# Reshaping a nanobody against a DUF4384 domain

The target is a DUF4384 domain-containing protein from Pseudomonadota, and the sequence used may be just one domain of it.

Target: MEKDDTRRAMSYNAAVEAGLEPRTYEFKNVPEGVWAARLDFKVWSNKSAAGHLRCYFTSHADNSRYLLSAFRPTQPGSRRYSPKDDGIDFSQPGLNGQSFLLEVGRTAKGIVSWIGAEFDEDA

Starting nanobody: DVQLQESGGGLVQAGGSLRLSCAASGSISSFYRIGWWRQAPGKEREFVARISRRGITKLADSVKGRFTISIDSAENTLALQMNRLKPEDTAVYYCFALLDRRYWGQGTQVTVSS

A model of the two together, with the target as the first chain:
């Protein structure tokens, strides 16, 4: 399925049926700061609402699995799903299997905040 | 915590050369990226050059063919060789490293006179 290697996001049920194991990904205790990871797959969350894109990553450091959510930026006319307004559009095809440098922080209430991402050219 | 210290800046005639160095307190080979940015008076800081852990380099178009970036692992230093300098290269040059966060040096002034 060479053309489908550019796969876009899937439904949660489709990911489960494909054996991708979305339930094994940690979403609360995500490491802060900058770390390298491979994008495994993407899932649309709640396709009937303002929606966000769940991005499932495996850390290169220890193979731990983490979930980060990308929302549509506030910039007018943007159709990308990214942690920041001018960032990589994670909804685009061709990203699965690629490596990224991820930047993660926390809000004042301690909630995970995905701050940025860029391609990891060393991967 | 990483500390970066630039050296080698100064005044040079157009067409001349300078070599900047950046000493790091942590192992340079562990950084995802290390490189140089510069800022001229009244302008925004702009990218100059970077090198990755595997030695993948990138240079800004305005300096390609004139500047070379390198790492000396034995001395744990980053270098920027600047040849055929132009007055437009006049700026404060900052060492930059990316590891668990972004780190910046204090900057070193480069002035290129006609």
């Amino acid at each position: 399925m060479e053309k489908d290697d550019t796969r876009r996001a899937m439904s949660y049920n489709a990911a489960v049926e494909a054996g991708l194991e979305p339930r094994t990904y940690e979403f609360k205790n995500v490491p802060e700061g900058v770390w390298a990871a491979r994008l495994d797959f993407k899932v649309w969350s709640n396709k009937s609402a303002a929606g966000h894109l769940r991005c499932y990553f495996t850390s290169h450091a220890d193979n731990s699995r983490y979930l980060l959510s990308a929302f549509r930026p506030t910039q007018p006319g943007s159709r990308r799903y990214s942690p920041k307004d001018d960032g990589i559009d994670f909804s685009q095809p061709g990203l699965n299997g690629q490596s990224f440098l991820l930047e993660v922080g926390r809000t004042a209430k301690g909630i995970v905040s995905w701050i940025g991402a860029e391609f990891d050219e060393d991967a | 915590d990483v500390q970066l210290q630039e050296s080698g800046g100064g005044l040079v005639q157009a067409g001349g050369s300078l070599r900047l160095s950046c000493a790091a307190s942590g192992s340079i080979s562990s950084f995802y990226r290390i490189g140089w940015w510069r800022q001229a008076p009244g302008k925004e800081r702009e990218f100059v050059a970077r090198i990755s852990r595997r030695g993948i380099t990138k240079l800004a178009d305005s300096v390609k063919g004139r500047f070379t970036i390198s790492i000396d692992s034995a001395e744990n230093t980053l270098a920027l060789q600047m040849n055929r300098l132009k007055p437009e290269d006049t700026a404060v040059y900052y060492c930059f490293a990316l590891l668990d966060r972004r780190y910046w040096g204090q900057g070193t002034q480069v002035t290129v006179s006609s």

The site combines a hydrophobic strand patch (target Val34, Trp35, Ala36 and Leu101) with acidic residues: Glu103 and Glu118 on strands, and Asp120, Glu121 and Asp122 in the tail. Numbering runs sequentially along each chain, not by an antibody scheme.

However plausible they look, all structures and binding effects here are computed, not measured. Each variant is built on and compared with the incumbent, the best design so far. Swaps always refer to the nanobody.

## p.Arg33Tyr + p.Asp100Arg

In CDR1, Arg33 forms salt bridges with target Glu118 and Glu121. In CDR3, Asp100 makes a backbone-to-backbone hydrogen bond with target Val34.

Computed binding holds about level, and the incumbent stays. Tyr33 packs against target Leu101 and Glu121, while nanobody Arg50 picks up Glu118, perhaps offsetting the lost charge. Arg100 keeps the backbone bond.

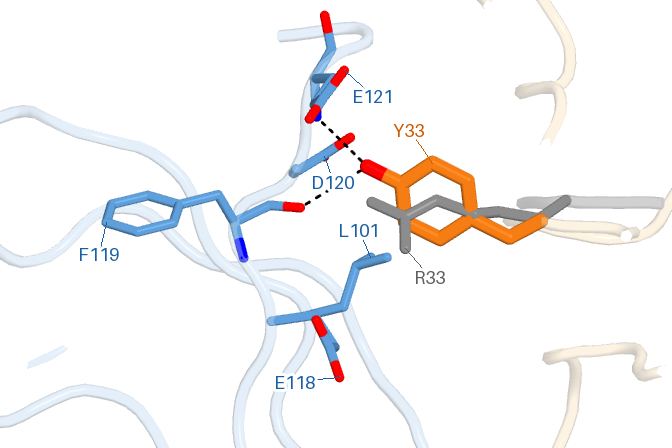
The p.Arg33Tyr swap near target Leu101, Glu118 and Glu121, with the old side chain gray, the new one orange and target residues blue. In every panel, a dashed line is a polar contact in that particular model; the discussion ignores those that don't recur across predictions.

## p.Arg33Pro + p.Leu99Pro

Prolines replace the salt-bridging Arg33 and CDR3's Leu99, which only grazes target Val34.

Computed binding goes down sharply, and no reliable pose emerges. Proline lacks a backbone hydrogen-bond donor and may distort either loop.

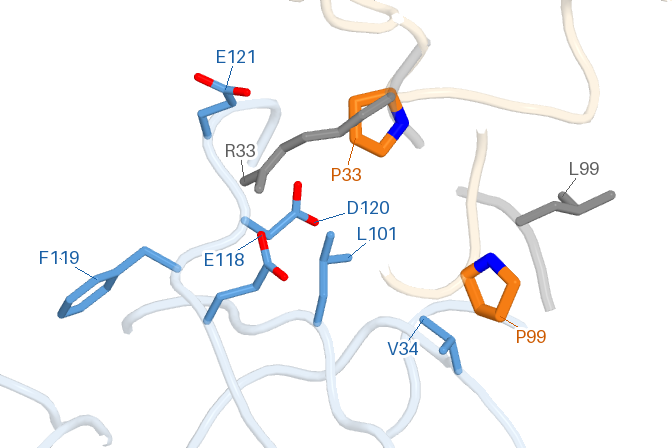
The p.Arg33Pro + p.Leu99Pro swaps, overlaid on the earlier pose, near target Val34, Glu118 and Glu121.

## p.Arg33Lys + p.Arg54Asn + p.Asp100Arg

Alongside Arg33 and Asp100, this variant changes CDR2's Arg54, which packs against and hydrogen-bonds with target Asp122.

The set is predicted to impair binding severely, leaving the placement uncertain. Lysine keeps the charge but may not reproduce arginine's hydrogen-bond geometry; Asn54 could also be responsible.

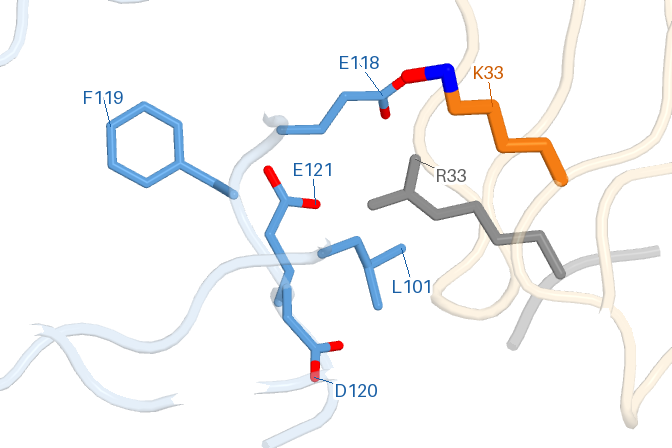
The p.Arg33Lys swap near target Glu118, Phe119 and Glu121.

## p.Ile56Lys + p.Leu99Ala + p.Asp100Ser

CDR2's Ile56 rests against target Glu121. Leu99 brushes target Val34, and Asp100 bonds to its backbone.

Computed binding goes up, and all three swaps enter the incumbent. Lys56 hydrogen-bonds to the backbone of target Glu121, while Ala99 and Ser100 preserve the old contacts. Adding positive charge and removing negative charge plausibly suits this acidic site, though no swap can be credited alone.

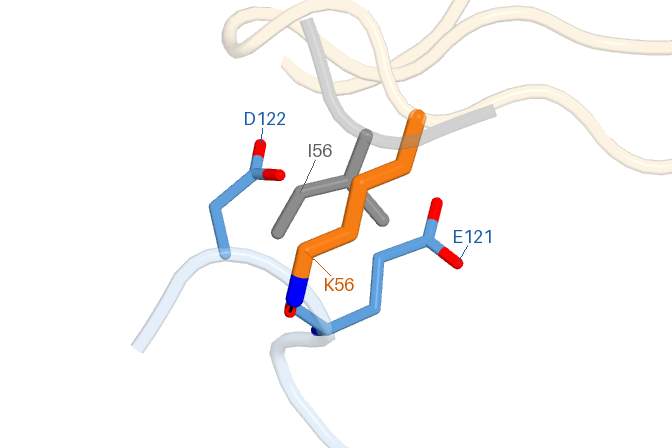
The p.Ile56Lys swap beside target Glu121 and Asp122.

## p.Ser52Arg + p.Arg53Asp + p.Arg54Pro

These CDR2 residues all hydrogen-bond with target Asp122, and Arg53 forms salt bridges with both it and Asp120.

Computed binding goes down steeply, with no trustworthy pose. Asp53 would face like charges, while Arg52 and Pro54 could crowd or bend the loop.

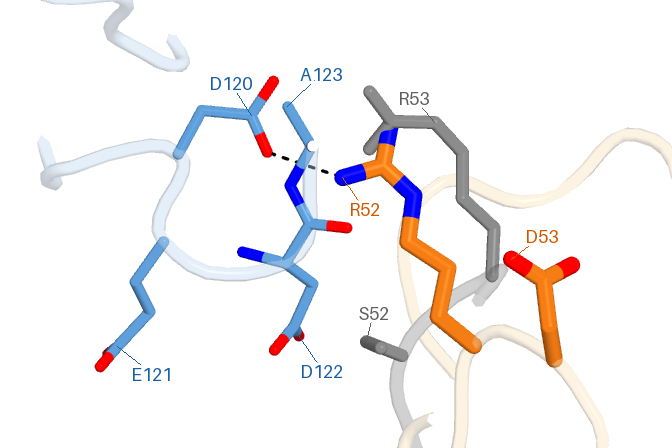
The p.Ser52Arg + p.Arg53Asp swaps near target Asp120, Glu121 and Asp122.

## p.Arg54Thr + p.Arg102Lys

Arg54 lies against target Asp122, and CDR3's Arg102 pairs with target Glu103 and Glu118.

The pair is predicted to improve binding and is carried forward. Thr54 keeps the backbone bond and adds a hydrogen bond to the Asp122 side chain, a natural role for a short hydroxyl-bearing residue. Lys102 gives up Glu118 but packs against Glu103 and retains that salt bridge. Either swap may supply the gain.

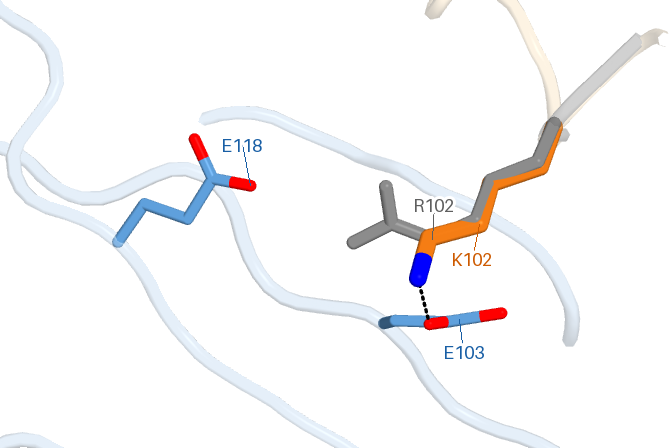
The p.Arg102Lys swap near target Glu103 and Glu118.

## p.Tyr32Glu + p.Leu98Trp + p.Ser100Asp

CDR1's Tyr32 covers target Val34, Ala36 and Leu101. Leu98 in CDR3 packs against Val34, and Ser100 bonds to its backbone.

Computed binding goes down heavily, and the nanobody finds no convincing position. Glutamate probably suits the hydrophobic patch poorly, and tryptophan may be too large.

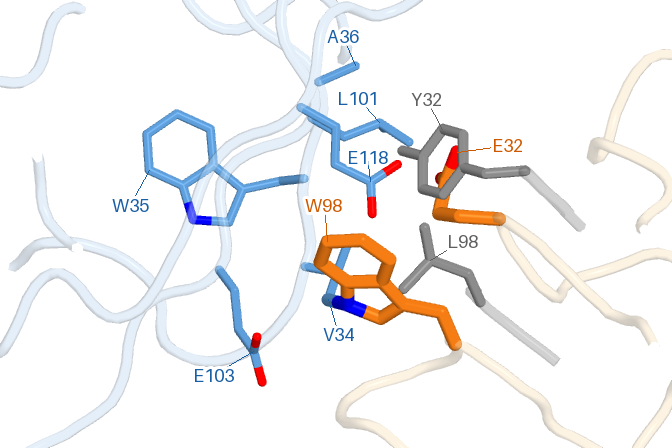
The p.Leu98Trp + p.Tyr32Glu swaps near target Val34, Trp35, Ala36 and Leu101.

## p.Ser52His + p.Leu98Ala + p.Ser100Asp

Ser52 sits against target Glu121 and hydrogen-bonds to Asp122, while Leu98 and Ser100 meet target Val34.

This combination is predicted to impair binding greatly, and its pose is unresolved. Histidine may crowd the tail, while alanine would offer less hydrophobic surface.

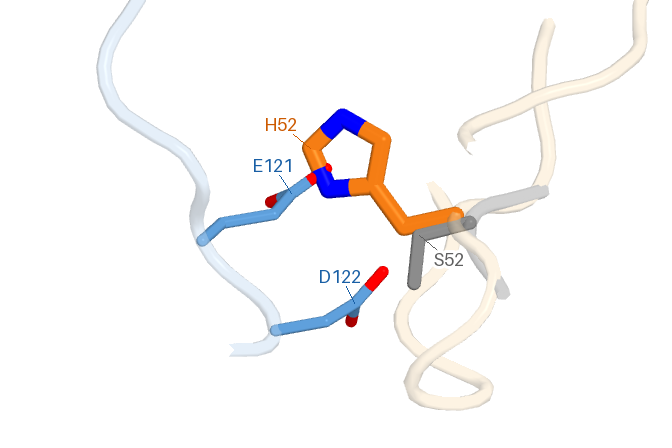
The p.Ser52His swap, overlaid on the earlier pose, beside target Glu121 and Asp122.

## p.Arg33Asn + p.Lys56Ile

Arg33 bridges target Glu118 and Glu121, and Lys56 bonds to the latter's backbone.

Down goes computed binding, by a wide margin and without a dependable pose. Both swaps remove positive charge, but Ile56 was accommodated in the starting design, so Asn33 is the likelier cause.

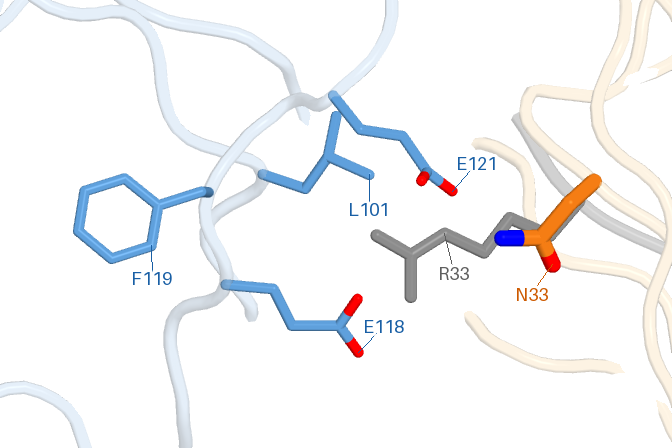
The p.Arg33Asn swap, overlaid on the earlier pose, near target Glu118 and Glu121.

## p.Tyr32Phe + p.Arg50His + p.Arg101His

Tyr32 covers the hydrophobic patch and hydrogen-bonds to the backbone of target Ala36. CDR2's Arg50 forms a salt bridge with target Glu121, and nanobody Arg101 skims target Val34.

Computed binding goes up, making this the incumbent. Phe32 loses the hydrogen bond but also packs against target Trp35, and His50 hydrogen-bonds to Glu121. His101 remains peripheral, while nanobody Lys102 now lies near the like-charged target Lys84. Better hydrophobic packing may outweigh the costs, although its contribution is not isolated.

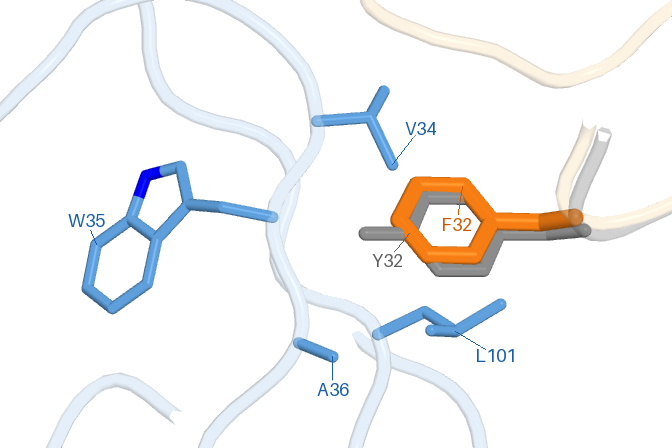
The p.Tyr32Phe swap against target Val34, Trp35, Ala36 and Leu101.

## p.Phe32Tyr + p.Lys56Leu + p.Leu98Arg

Phe32 and Leu98 pack against the target's hydrophobic patch, while Lys56 bonds to the backbone of target Glu121.

The swaps are predicted to impair binding badly, and no credible pose remains. Earlier incumbents had Tyr32 and a hydrophobic residue at 56, so suspicion falls on the charged Arg98 beside target Val34.

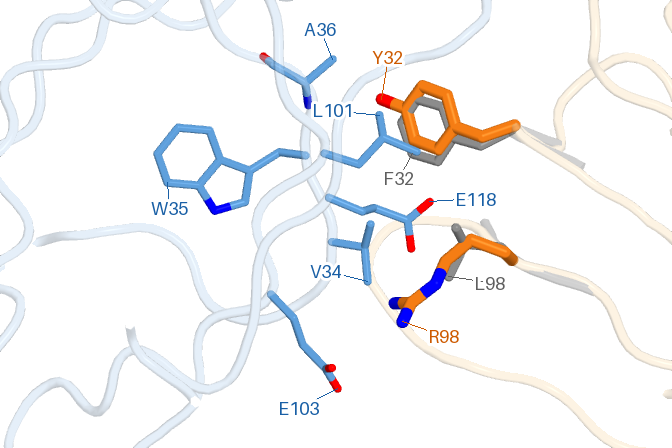
The p.Phe32Tyr + p.Leu98Arg swaps, overlaid on the earlier pose, near target Val34, Trp35 and Leu101.

## p.Phe32Ile + p.Thr54Val + p.Ser100Gly

Phe32 spans the hydrophobic patch, Thr54 hydrogen-bonds with target Asp122, and Ser100 bonds to the backbone of target Val34.

Computed binding goes down markedly. Ile32 reaches only target Leu101, and Val54 touches Asp122 without hydrogen bonds, though Gly100 keeps its backbone bond. Lost packing and lost polar contacts probably both matter.

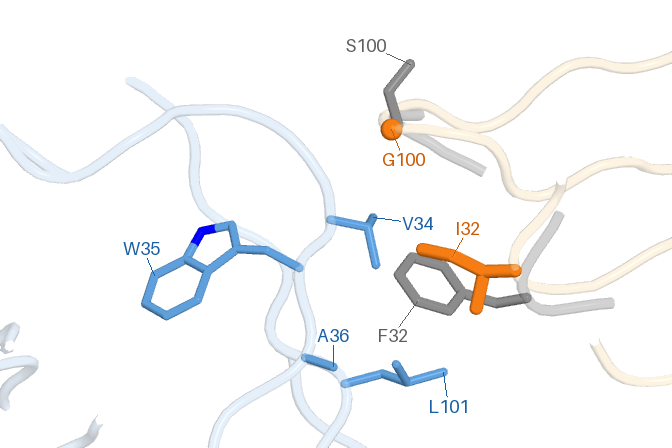
The p.Phe32Ile + p.Ser100Gly swaps near target Val34, Trp35, Ala36 and Leu101.

## p.Thr54Val + p.Ala99Val + p.Ser100Asp

Thr54 engages target Asp122. At target Val34, Ala99 makes glancing contact and Ser100 makes its backbone bond.

Here computed binding goes down a long way. The CDR3 contacts persist, but Val54, similar to threonine in shape yet lacking its hydroxyl, again loses the hydrogen bonds. Asp100's negative charge may add to the cost.

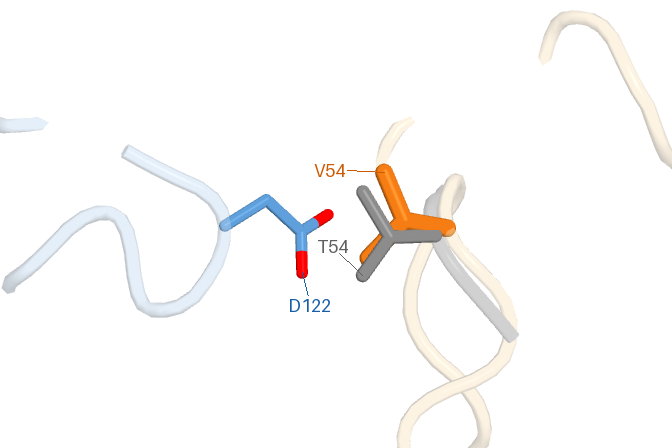
The p.Thr54Val swap beside target Asp122.

## p.Arg33Asn + p.Ser52Arg

Arg33 pairs with target Glu118 and Glu121, and Ser52 tucks against target Glu121 and Asp122.

The change is predicted to impair binding drastically, with no well-defined pose. Net charge is unchanged, suggesting that the location of a charge and the room around it matter.

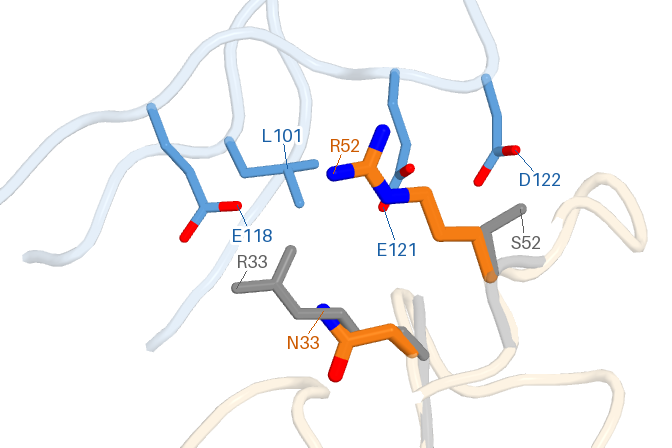
The p.Ser52Arg + p.Arg33Asn swaps, overlaid on the earlier pose, near target Glu118, Glu121 and Asp122.

## p.Arg53His + p.His101Asn

Arg53 forms salt bridges with target Asp120 and Asp122, whereas nanobody His101 lightly touches target Gly33 and Val34.

Computed binding goes down substantially. His53, shorter and mostly neutral, merely packs against Asp122, and nanobody His50, Ser52 and Thr54 also lose contacts with the tail. Asn101 stays marginal, so Arg53 probably anchors CDR2.

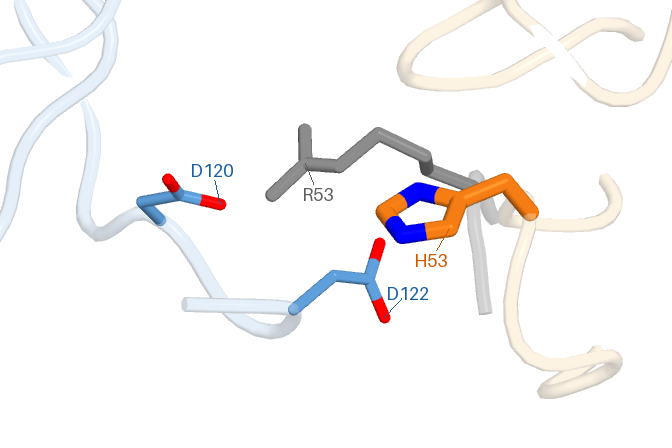
The p.Arg53His swap near target Asp120 and Asp122.

## p.Ser52Asn + p.His101Arg + p.Lys102Arg

Ser52 contacts target Glu121 and Asp122, His101 sits at the edge of the interface, and Lys102 pairs with target Glu103.

Together these are predicted to impair binding strongly. Arg102 regains target Glu118 and Asn52 still bonds to Asp122, but nanobody His50, Thr54 and Lys56 lose hydrogen bonds to the tail. Both arginines appeared in earlier incumbents, suggesting that the larger Asn52 displaces CDR2.

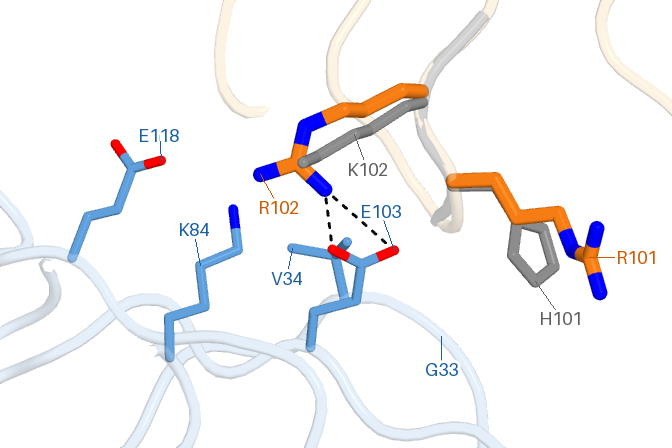
The p.Lys102Arg + p.His101Arg swaps near target Val34, Lys84, Glu103 and Glu118.

## p.Arg33Ser + p.Arg53Tyr + p.Lys102Arg

All three original residues form salt bridges: Arg33 with target Glu118 and Glu121, Arg53 with Asp120 and Asp122, and Lys102 with Glu103.

Computed binding goes down sharply, and the pose cannot be settled. Removing both arginines that face the acidic stretch is the likely reason.

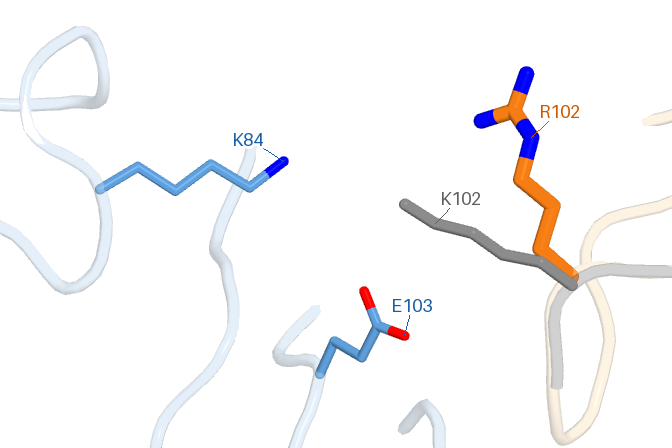
The p.Lys102Arg swap, overlaid on the earlier pose, near target Lys84 and Glu103.

## The resulting design

The best design carries p.Tyr32Phe + p.Arg50His + p.Arg54Thr + p.Ile56Lys + p.Leu99Ala + p.Asp100Ser + p.Arg101His + p.Arg102Lys. Its computed binding is far above the starting nanobody's, with moderate confidence in the modelled interface.

Final nanobody: DVQLQESGGGLVQAGGSLRLSCAASGSISSFFRIGWWRQAPGKEREFVAHISRTGKTKLADSVKGRFTISIDSAENTLALQMNRLKPEDTAVYYCFALASHKYWGQGTQVTVSS

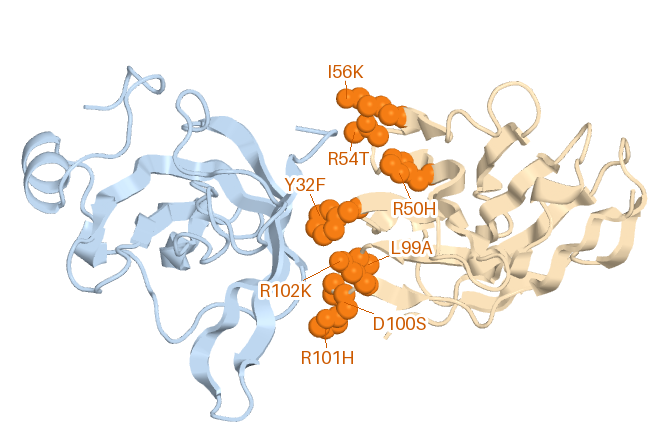
The whole final complex, with the target pale blue, the nanobody pale orange and side chains that differ from the start as orange spheres.

## What this target wants

On the target's hydrophobic patch, the predictions favor an aromatic ring at nanobody position 32 and leucine at 98. Position 100 bonds through its backbone, with serine the retained choice, while 99 and 101 contribute little direct contact.

For the target's acidic residues, they favor well-placed cations and hydrogen-bond donors on the nanobody: Arg33 toward Glu118 and Glu121, Arg53 toward Asp120 and Asp122, and Lys102 toward Glu103. His50 and Lys56 bond to target Glu121, and the small hydroxyl-bearing Ser52 and Thr54 to Asp122. Tyrosine at 33 is tolerated in one combination.

The predictions argue against enlarging 52, replacing Arg53, putting valine at 54, placing charges on the hydrophobic patch and adding prolines to these loops. Because every variant combines swaps, these preferences remain inferences.